The target is an M20/M25/M40 family metallo-hydrolase from an unclassified Vulcanisaeta, possibly a single domain of the enzyme. Its site combines the strand around W180, hydrophobic helical surfaces and neighbouring loops, and the binder is a 93-residue minibinder. All structures and binding effects described here are computed; none is measured.

Target sequence: MIEIAEKGILWVKVTVYGKQSHASLPELGLNAYRLGSELTLEIDRKLHEVFNYEDPLFIPPRSTFEPTKVEPNVGNVNTIPGKHVFYIDCRILPKYSIDEVLRVIKDTANNYCNVHGCRVDVEIVSREDSVQPTSADSEIVRRLAKAIRIVKGLEPKLLGIGGGTYARYLRARGIPVAVWMTSKETAHAPDEHVFLSDIISDIKTVVASLLT

Starting binder: GREVRLVVRFGNVRPVVIINPDMSDEEILEAIKDALTEAAEPLNDELRITKDGNLLADDNGKRISIRLLIALDPNGDFLIMLQVYVYPKERSR

A model of the two together, with the target as the first chain:
């Protein structure tokens, strides 16, 4: 597989503020855990609703939005938490800007808290805008694809990924980059090894493509 | 013969391996093993290389991903980079 494109990456931290109280007297508080949990699911639903374009170049072909990290809130079971913090991992197709994803997150969070009487902060933890993909017709892609056909006897598939490589920094400078993703390094069982002899074969294939 | 520069990247360390047409597979293997060992030493943690040339994560709950990046630099020379990642056994980034 030859990678020619990468999704934008956005990690956000969402902090929901309620009011701490004893759990036996809930009317004196505002439960940030309940509100934060509901907001998590509301943002998740909204993002998938709004950003549902599919681009068959990418694997998976859609933008992805996953609630992942949650911070601890209180030390005791009998305490309604006044603060709840969760994070969202976003892998955003180049069709969408990171700013429009942020706008949906912020609007959803603010509208929710306006209705329920909470306060919310949305912070960017990490942001890497998508860069222009490498053209399938670029010389470096054509050379690598030819070398793979000759040496490996297979037709390489061109694709985009949700993760990042060093390719994004070169592509941002207008440099076409082809990334070879060997089938043996794809998401396998934890006890699987990577043999350097396989990598050497791939390196020799690449060198042959560059010298012709 | 012509030499090709292979940049090996793991974390922030980027040793360079010189590859030429006269090298045997064993010579290339040893050069890459030396480069990966050099790159891993400052990190002191997550990548091990067996005598037989297997790359292992230090924890069997983690995976290794290898990617070969190919570009033309602005001077018209080819850049070849072997990028190594170690991450949780869940799907890659």

Throughout, residues numbered above 100 belong to the target and the rest to the binder. At the start, the binder's fifth strand forms backbone hydrogen bonds with A178 and W180, and its fourth with V194 and L196. Its helix lies against L196 and I200.

## Step 1: N60→P and I66→P

With N60→P and I66→P, the binder is predicted to bind the target much as before. Loop residue N60 only grazes P190, so there is little to lose. On the fifth strand, I66 rests on V194 and I199, while proline keeps only V194. Proline usually suits strands poorly, but the pair shows no net cost. The starting design stays.

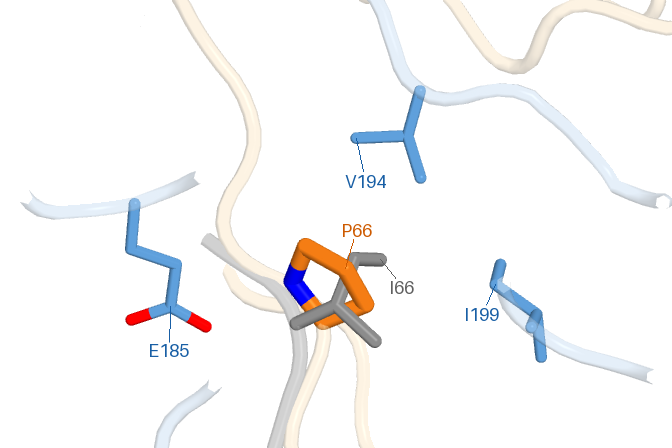
I66→P near target E185, V194 and I199, with the old side chain gray, the new one orange and target residues blue. These views use one predicted model apiece and draw its polar contacts as dashes; the description keeps to bonds found in a majority of the models.

## Step 2: L56→D

The computed verdict on L56→D is that it is inconsequential. Leucine, on the fourth strand, lies against H193. Aspartate keeps that contact and adds a hydrogen bond, which may just repay the cost of stripping water from a charged group. The substitution is not kept.

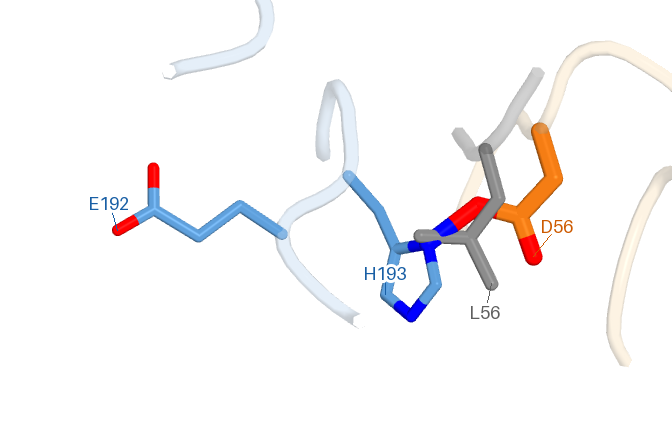
L56→D beside target E192 and H193.

## Step 3: G53→N

In this binder, G53→N is predicted to boost binding. Glycine, on the fourth strand, offers only a backbone hydrogen bond to L196. Asparagine preserves it and lays a side chain against that leucine, while I49 also reaches L196 and R63 meets D191. Added contact and a less flexible backbone plausibly both help. This becomes the best design so far.

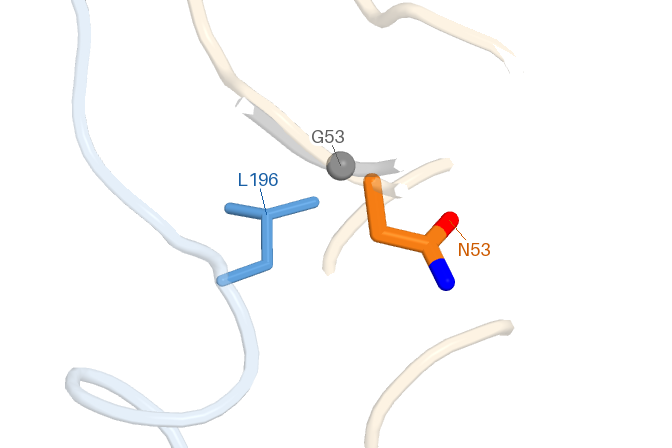
G53→N beside target L196.

## Step 4: V4→Q, R63→H and L68→Y

With V4→Q, R63→H and L68→Y, the binder is predicted to bind less avidly. Glutamine loses the first strand's hydrophobic contact with V207. Arginine spans P190, D191 and E192, whereas histidine only hydrogen-bonds to E192. On the fifth strand, tyrosine gains T182 and a hydrogen bond to D202 but gives up V206. The new polar bonds apparently do not repay the lost packing, and all three substitutions are dropped.

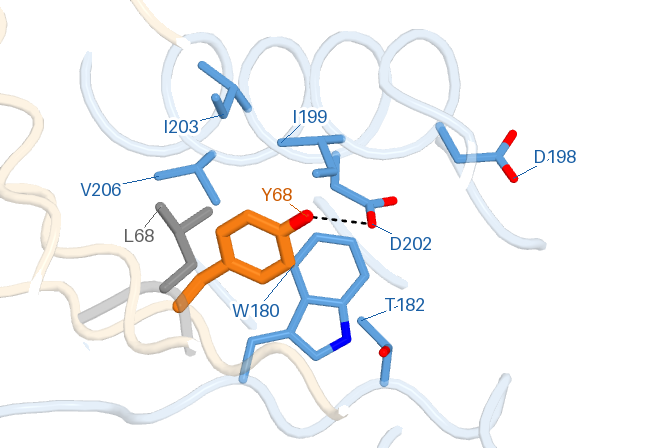
L68→Y among target W180, T182, D202, I203 and V206.

## Step 5: V13→A and A71→G

For V13→A with A71→G, the predicted verdict is no real change. Loop position 13 has no lasting target contact either way. On the fifth strand, glycine gives up alanine's packing against V177, but neighbouring L72 gains a backbone hydrogen bond to P176, perhaps evening the balance. Neither substitution is kept.

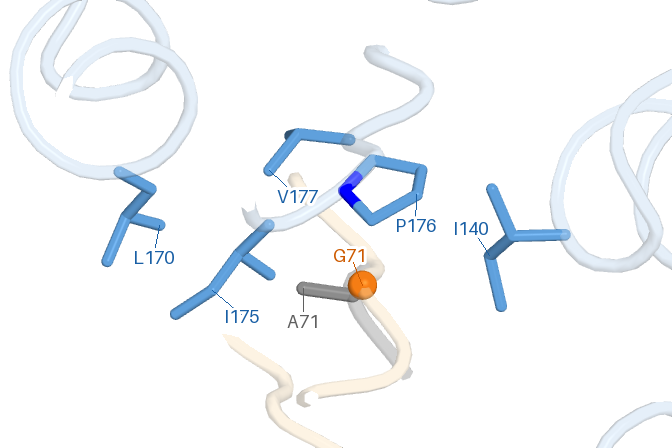
A71→G near target I175, P176 and V177.

## Step 6: P21→L, I70→P and F78→Y

Together, P21→L, I70→P and F78→Y are predicted to boost binding. In its loop, P21 hardly reaches L211, while leucine covers V207, A208 and L211, a good match for this nonpolar helix face. P70 retains isoleucine's contacts with I140, L144, V206 and L210, and the backbone bond to A178. On the sixth strand, tyrosine keeps phenylalanine's packing on I140 and L210 and adds a hydrogen bond to R143. The credit cannot be divided, and all three carry forward.

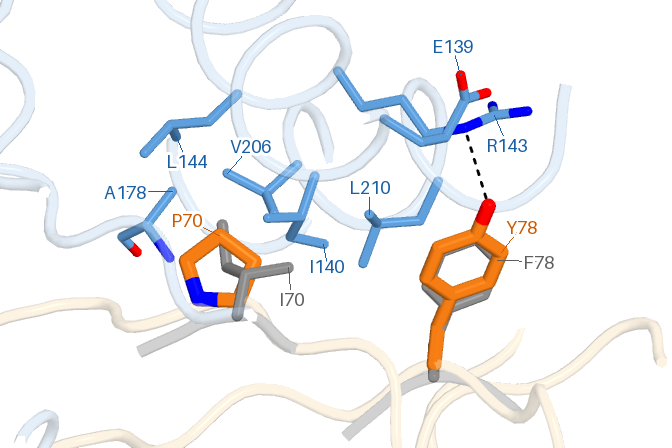
I70→P and F78→Y against target I140, R143, L144, V206 and L210.

## Step 7: L56→A

With L56→A, the binder is expected to hold the target less tightly. Alanine still touches H193, but I64 loses its contact with that histidine and R63 its hydrogen bond to P190. Since aspartate was tolerated here earlier, the position seems to need some reach beyond a methyl group more than it needs hydrophobicity. Leucine stays.

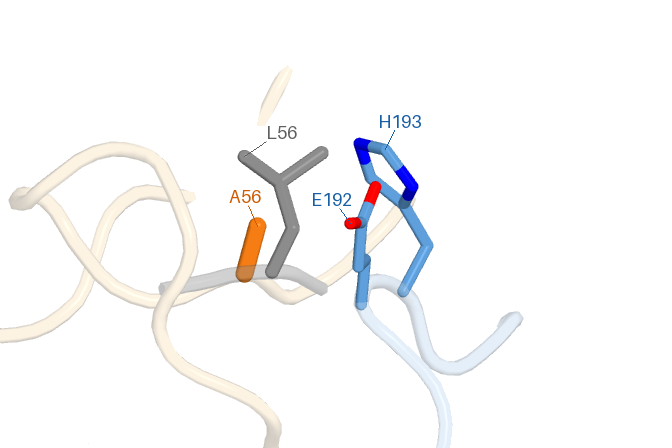
L56→A beside target E192 and H193.

## Step 8: P70→K, Y78→F and R93→H

The computed verdict on P70→K, Y78→F and R93→H is strongly detrimental. Lysine keeps the backbone bond to A178 but loses L144 and V206, and brings a charge to a hydrophobic patch. Phenylalanine retains only L210, giving up I140 and R143. Position 93 has no steady contact in either form. The damage probably centres on the patch shared by positions 70 and 78, and the set is discarded.

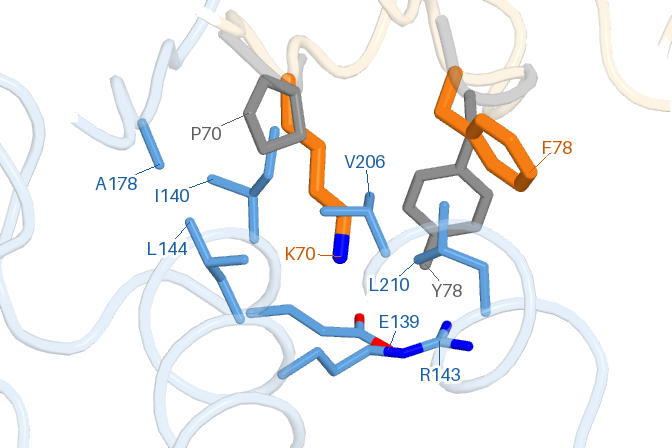
P70→K and Y78→F near target I140, R143, L144, V206 and L210.

## Step 9: L72→F

In this binder, L72→F is expected to reduce binding. Leucine, on the fifth strand, makes a backbone hydrogen bond to P176. Phenylalanine instead lies against E139, I140, R143 and L210, and that bond disappears, as does the one from S65 to E185. Accommodating the ring may disturb the strand pairing by more than the new contacts are worth. L72 is retained.

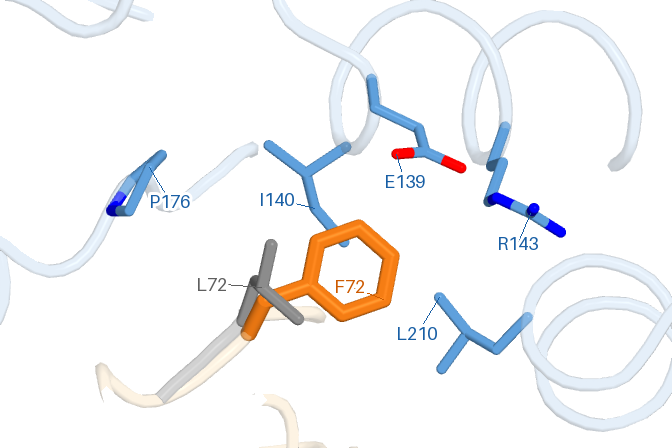
L72→F near target E139, I140, R143, P176 and L210.

## Step 10: R63→K and R91→M

With R63→K and R91→M, the binder is expected to bind less avidly. Lysine keeps the charge and the contacts with P190 and D191, but loses E192 and the hydrogen bond to the P190 backbone. Loop residue R91 only brushes H188, and methionine makes no stable contact. Hydrogen bonds from S65 and Q83 also vanish. Arginine's broad, branched tip may suit position 63 better, though the pair does not isolate this. Both arginines stay.

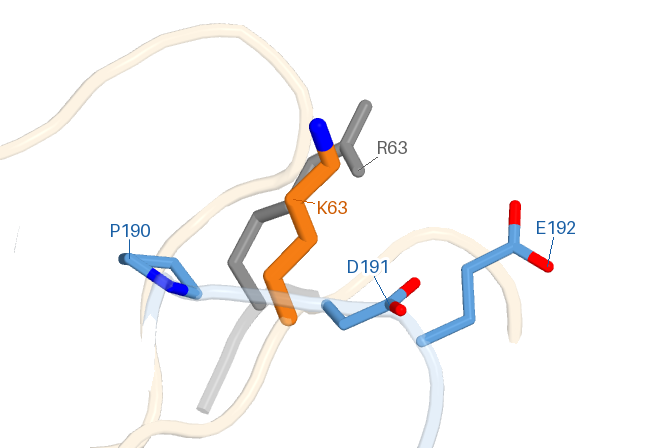
R63→K beside target P190, D191 and E192.

## Step 11: E3→D and L68→H

For E3→D with L68→H, the predicted verdict is detrimental. E3 scarcely touches L211, so shortening it removes little direct contact. Histidine keeps the backbone bond to W180, hydrogen-bonds to T182 and reaches V206, but loses leucine's packing on W180 and I203. As with tyrosine, a polar ring seems a poor exchange for leucine, although neither is tested alone. The pair is dropped.

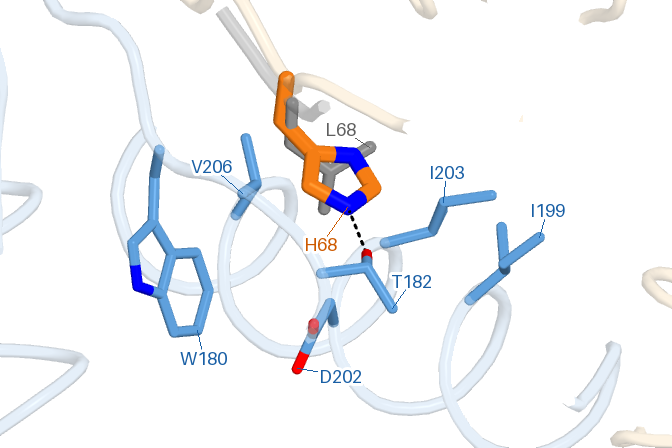
L68→H among target W180, T182, D202, I203 and V206.

## Step 12: N54→Q, I66→P and R93→Q

In combination, N54→Q, I66→P and R93→Q are predicted to reduce binding sharply. Beforehand, N54 rests on F195, I66 on V194 and I199, and R93 on nothing consistently. The variant cannot be placed on the target with confidence, so its contacts offer no explanation. Proline at 66 was tolerated in step 1, in a different background, and cannot simply be blamed. Nothing is kept.

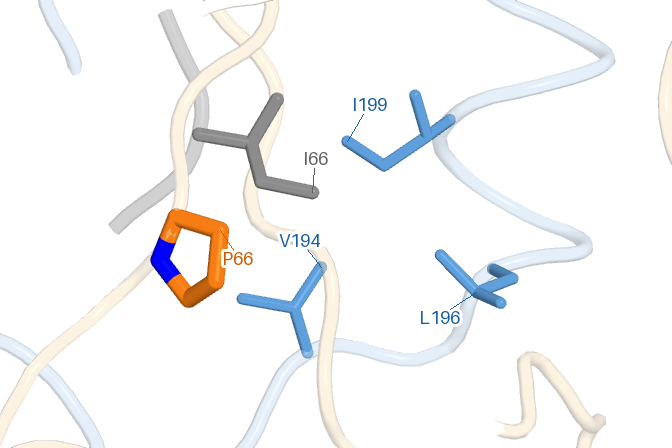
I66→P near target V194, L196 and I199, with the variant laid onto the earlier design's pose.

## Step 13: L79→F and Q83→E

With L79→F and Q83→E, the binder is predicted to bind more avidly. Both sit on the sixth strand. L79 has no lasting target contact, whereas the larger phenylalanine reaches hydrophobic I175. Glutamate preserves glutamine's hydrogen bond to the Y166 backbone and adds packing against T165 and Y166. Elsewhere, Y87 gains a hydrogen bond to E185. Either substitution could be responsible, and both enter the best design so far.

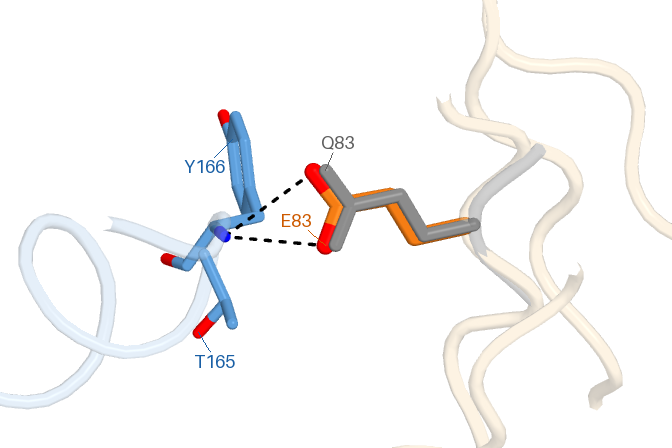
Q83→E beside target T165 and Y166.

## Step 14: N53→V and I64→D

The computed verdict on N53→V with I64→D is unfavorable. Valine keeps the backbone bond to L196 and packs against it in place of F195. At the start of the fifth strand, aspartate loses isoleucine's backbone bond to D191 and its contact with H193, and R67 loses its salt bridge to E185. A negative charge near these acidic residues is the likelier culprit. Neither substitution is kept.

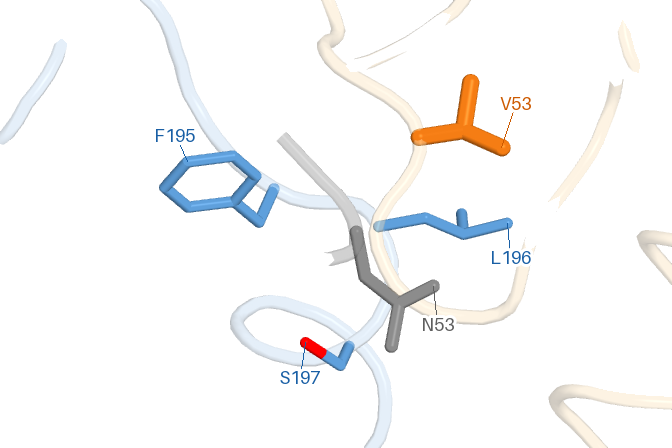
N53→V near target F195, L196 and S197.

## Step 15: E3→M, R9→E and R67→H

In this binder, E3→M, R9→E and R67→H are not expected to alter binding. Position 3 still only skims L211, and position 9, on the first strand, lies against Y166 with either charge. On the fifth strand, histidine trades arginine's T165 contact and E185 salt bridge for packing on V179, M181 and T182 and a hydrogen bond to the T182 backbone. The exchange appears roughly even, and the best design so far stands.

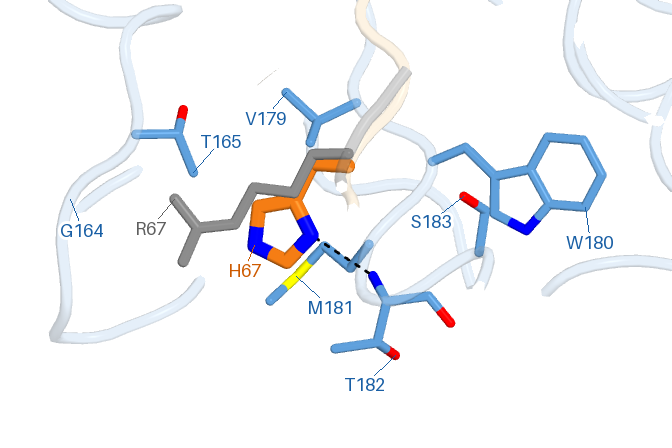
R67→H near target T165, V179, M181 and T182.

## Step 16: K33→M, A71→V and L82→F

With K33→M, A71→V and L82→F, the binder is predicted to bind far less avidly. Helix position 33 remains at the fringe of L196. Valine loses alanine's contact with V177, while phenylalanine, on the sixth strand, reaches I199 and I203 more fully than leucine does. Meanwhile L68 loses its packing on W180 and L36 loses L196. Extra bulk may unsettle the fit, but the contacts do not fully explain so large a drop. All three are discarded.

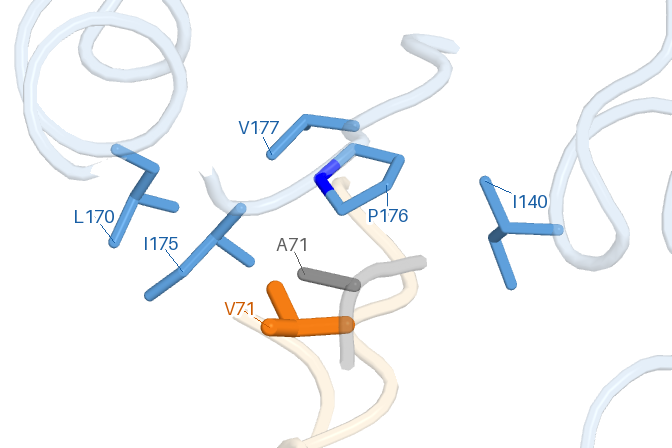
A71→V near target L170, I175 and V177.

## Step 17: L69→I

For L69→I, the predicted verdict is neutral. Leucine, on the fifth strand, touches Y166, A167, V177 and V179, and isoleucine keeps only the two valines. Either the lost contacts matter little, or isoleucine's preference for strands makes up for them. L69 stays.

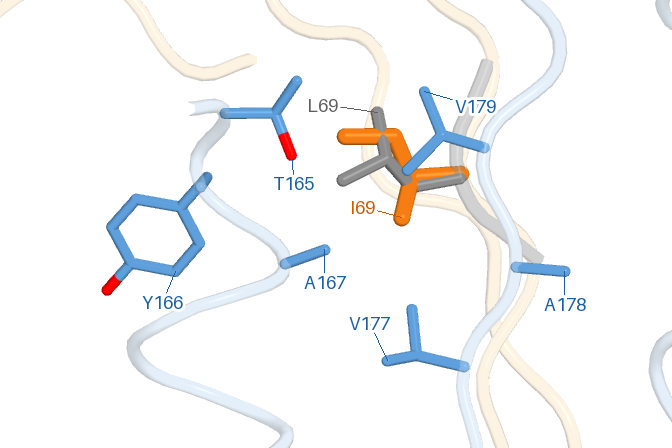
L69→I among target Y166, A167, V177 and V179.

## Step 18: K62→P and E83→L

Together, K62→P and E83→L are predicted to reduce binding greatly. In the loop, proline exchanges lysine's glancing contact with E192 for packing on H193. Leucine still touches Y166 but cannot hydrogen-bond to its backbone, and it loses T165. L69 also loses Y166. The missing polar anchor is a plausible cause, though proline may distort the loop as well. The pair is not kept.

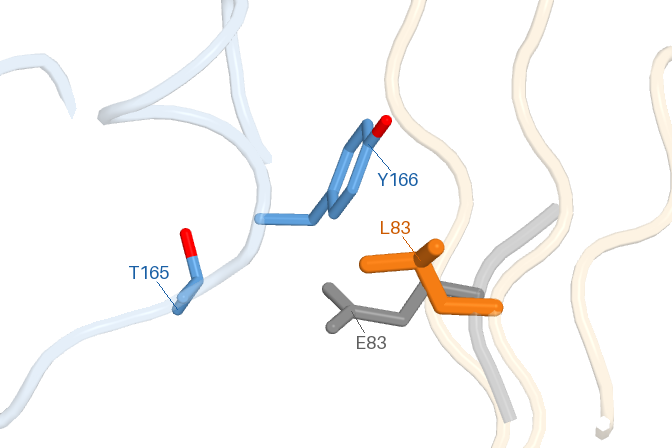
E83→L beside target T165 and Y166.

## The final design

The overall best is the design from step 13, carrying P21→L, G53→N, I70→P, F78→Y, L79→F and Q83→E. It is predicted to bind far better than the starting design, and its interface is modelled with confidence.

Final binder: GREVRLVVRFGNVRPVVIINLDMSDEEILEAIKDALTEAAEPLNDELRITKDNNLLADDNGKRISIRLLPALDPNGDYFIMLEVYVYPKERSR

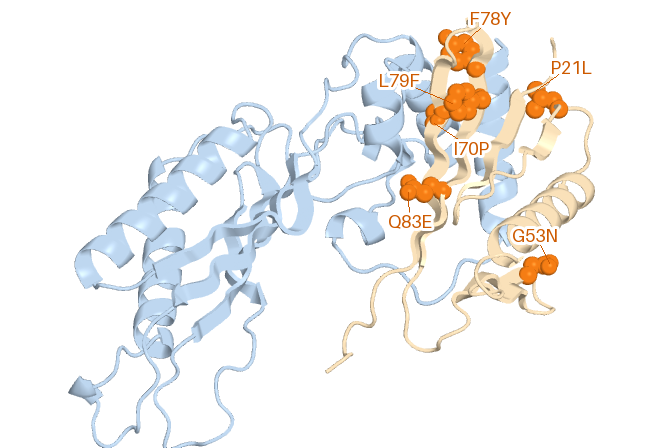
The whole final complex, with the target pale blue, the binder pale orange and side chains that differ from the start as orange spheres.

## What this target wants

The predictions favor an interface built on backbone pairing: binder positions 68, 70 and 72 with target W180, A178 and P176, and positions 53, 55 and 64 with L196, V194 and D191.

Around that frame, they favor nonpolar side chains: leucine at 21 over V207 and L211, leucine at 68 against W180 and I203, proline or isoleucine at 70 in the I140 and L144 patch, and phenylalanine at 79 on I175. Position 69 accepts leucine or isoleucine. The preferred polar groups are tyrosine at 78 for R143, arginine at 63 for the P190 loop, and glutamate at 83 for the Y166 backbone. Asparagine at 53 and a side chain longer than alanine at 56 have the most direct support, since most other choices are tested only in combination.

The clearest things to avoid are phenylalanine at 72 and alanine at 56. Combined substitutions also argue against lysine at 70, aspartate at 64, polar rings at 68, leucine at 83 and added bulk at 71 and 82 together. Throughout, a new contact is no guarantee of better predicted binding, especially when it displaces existing pairing or packing.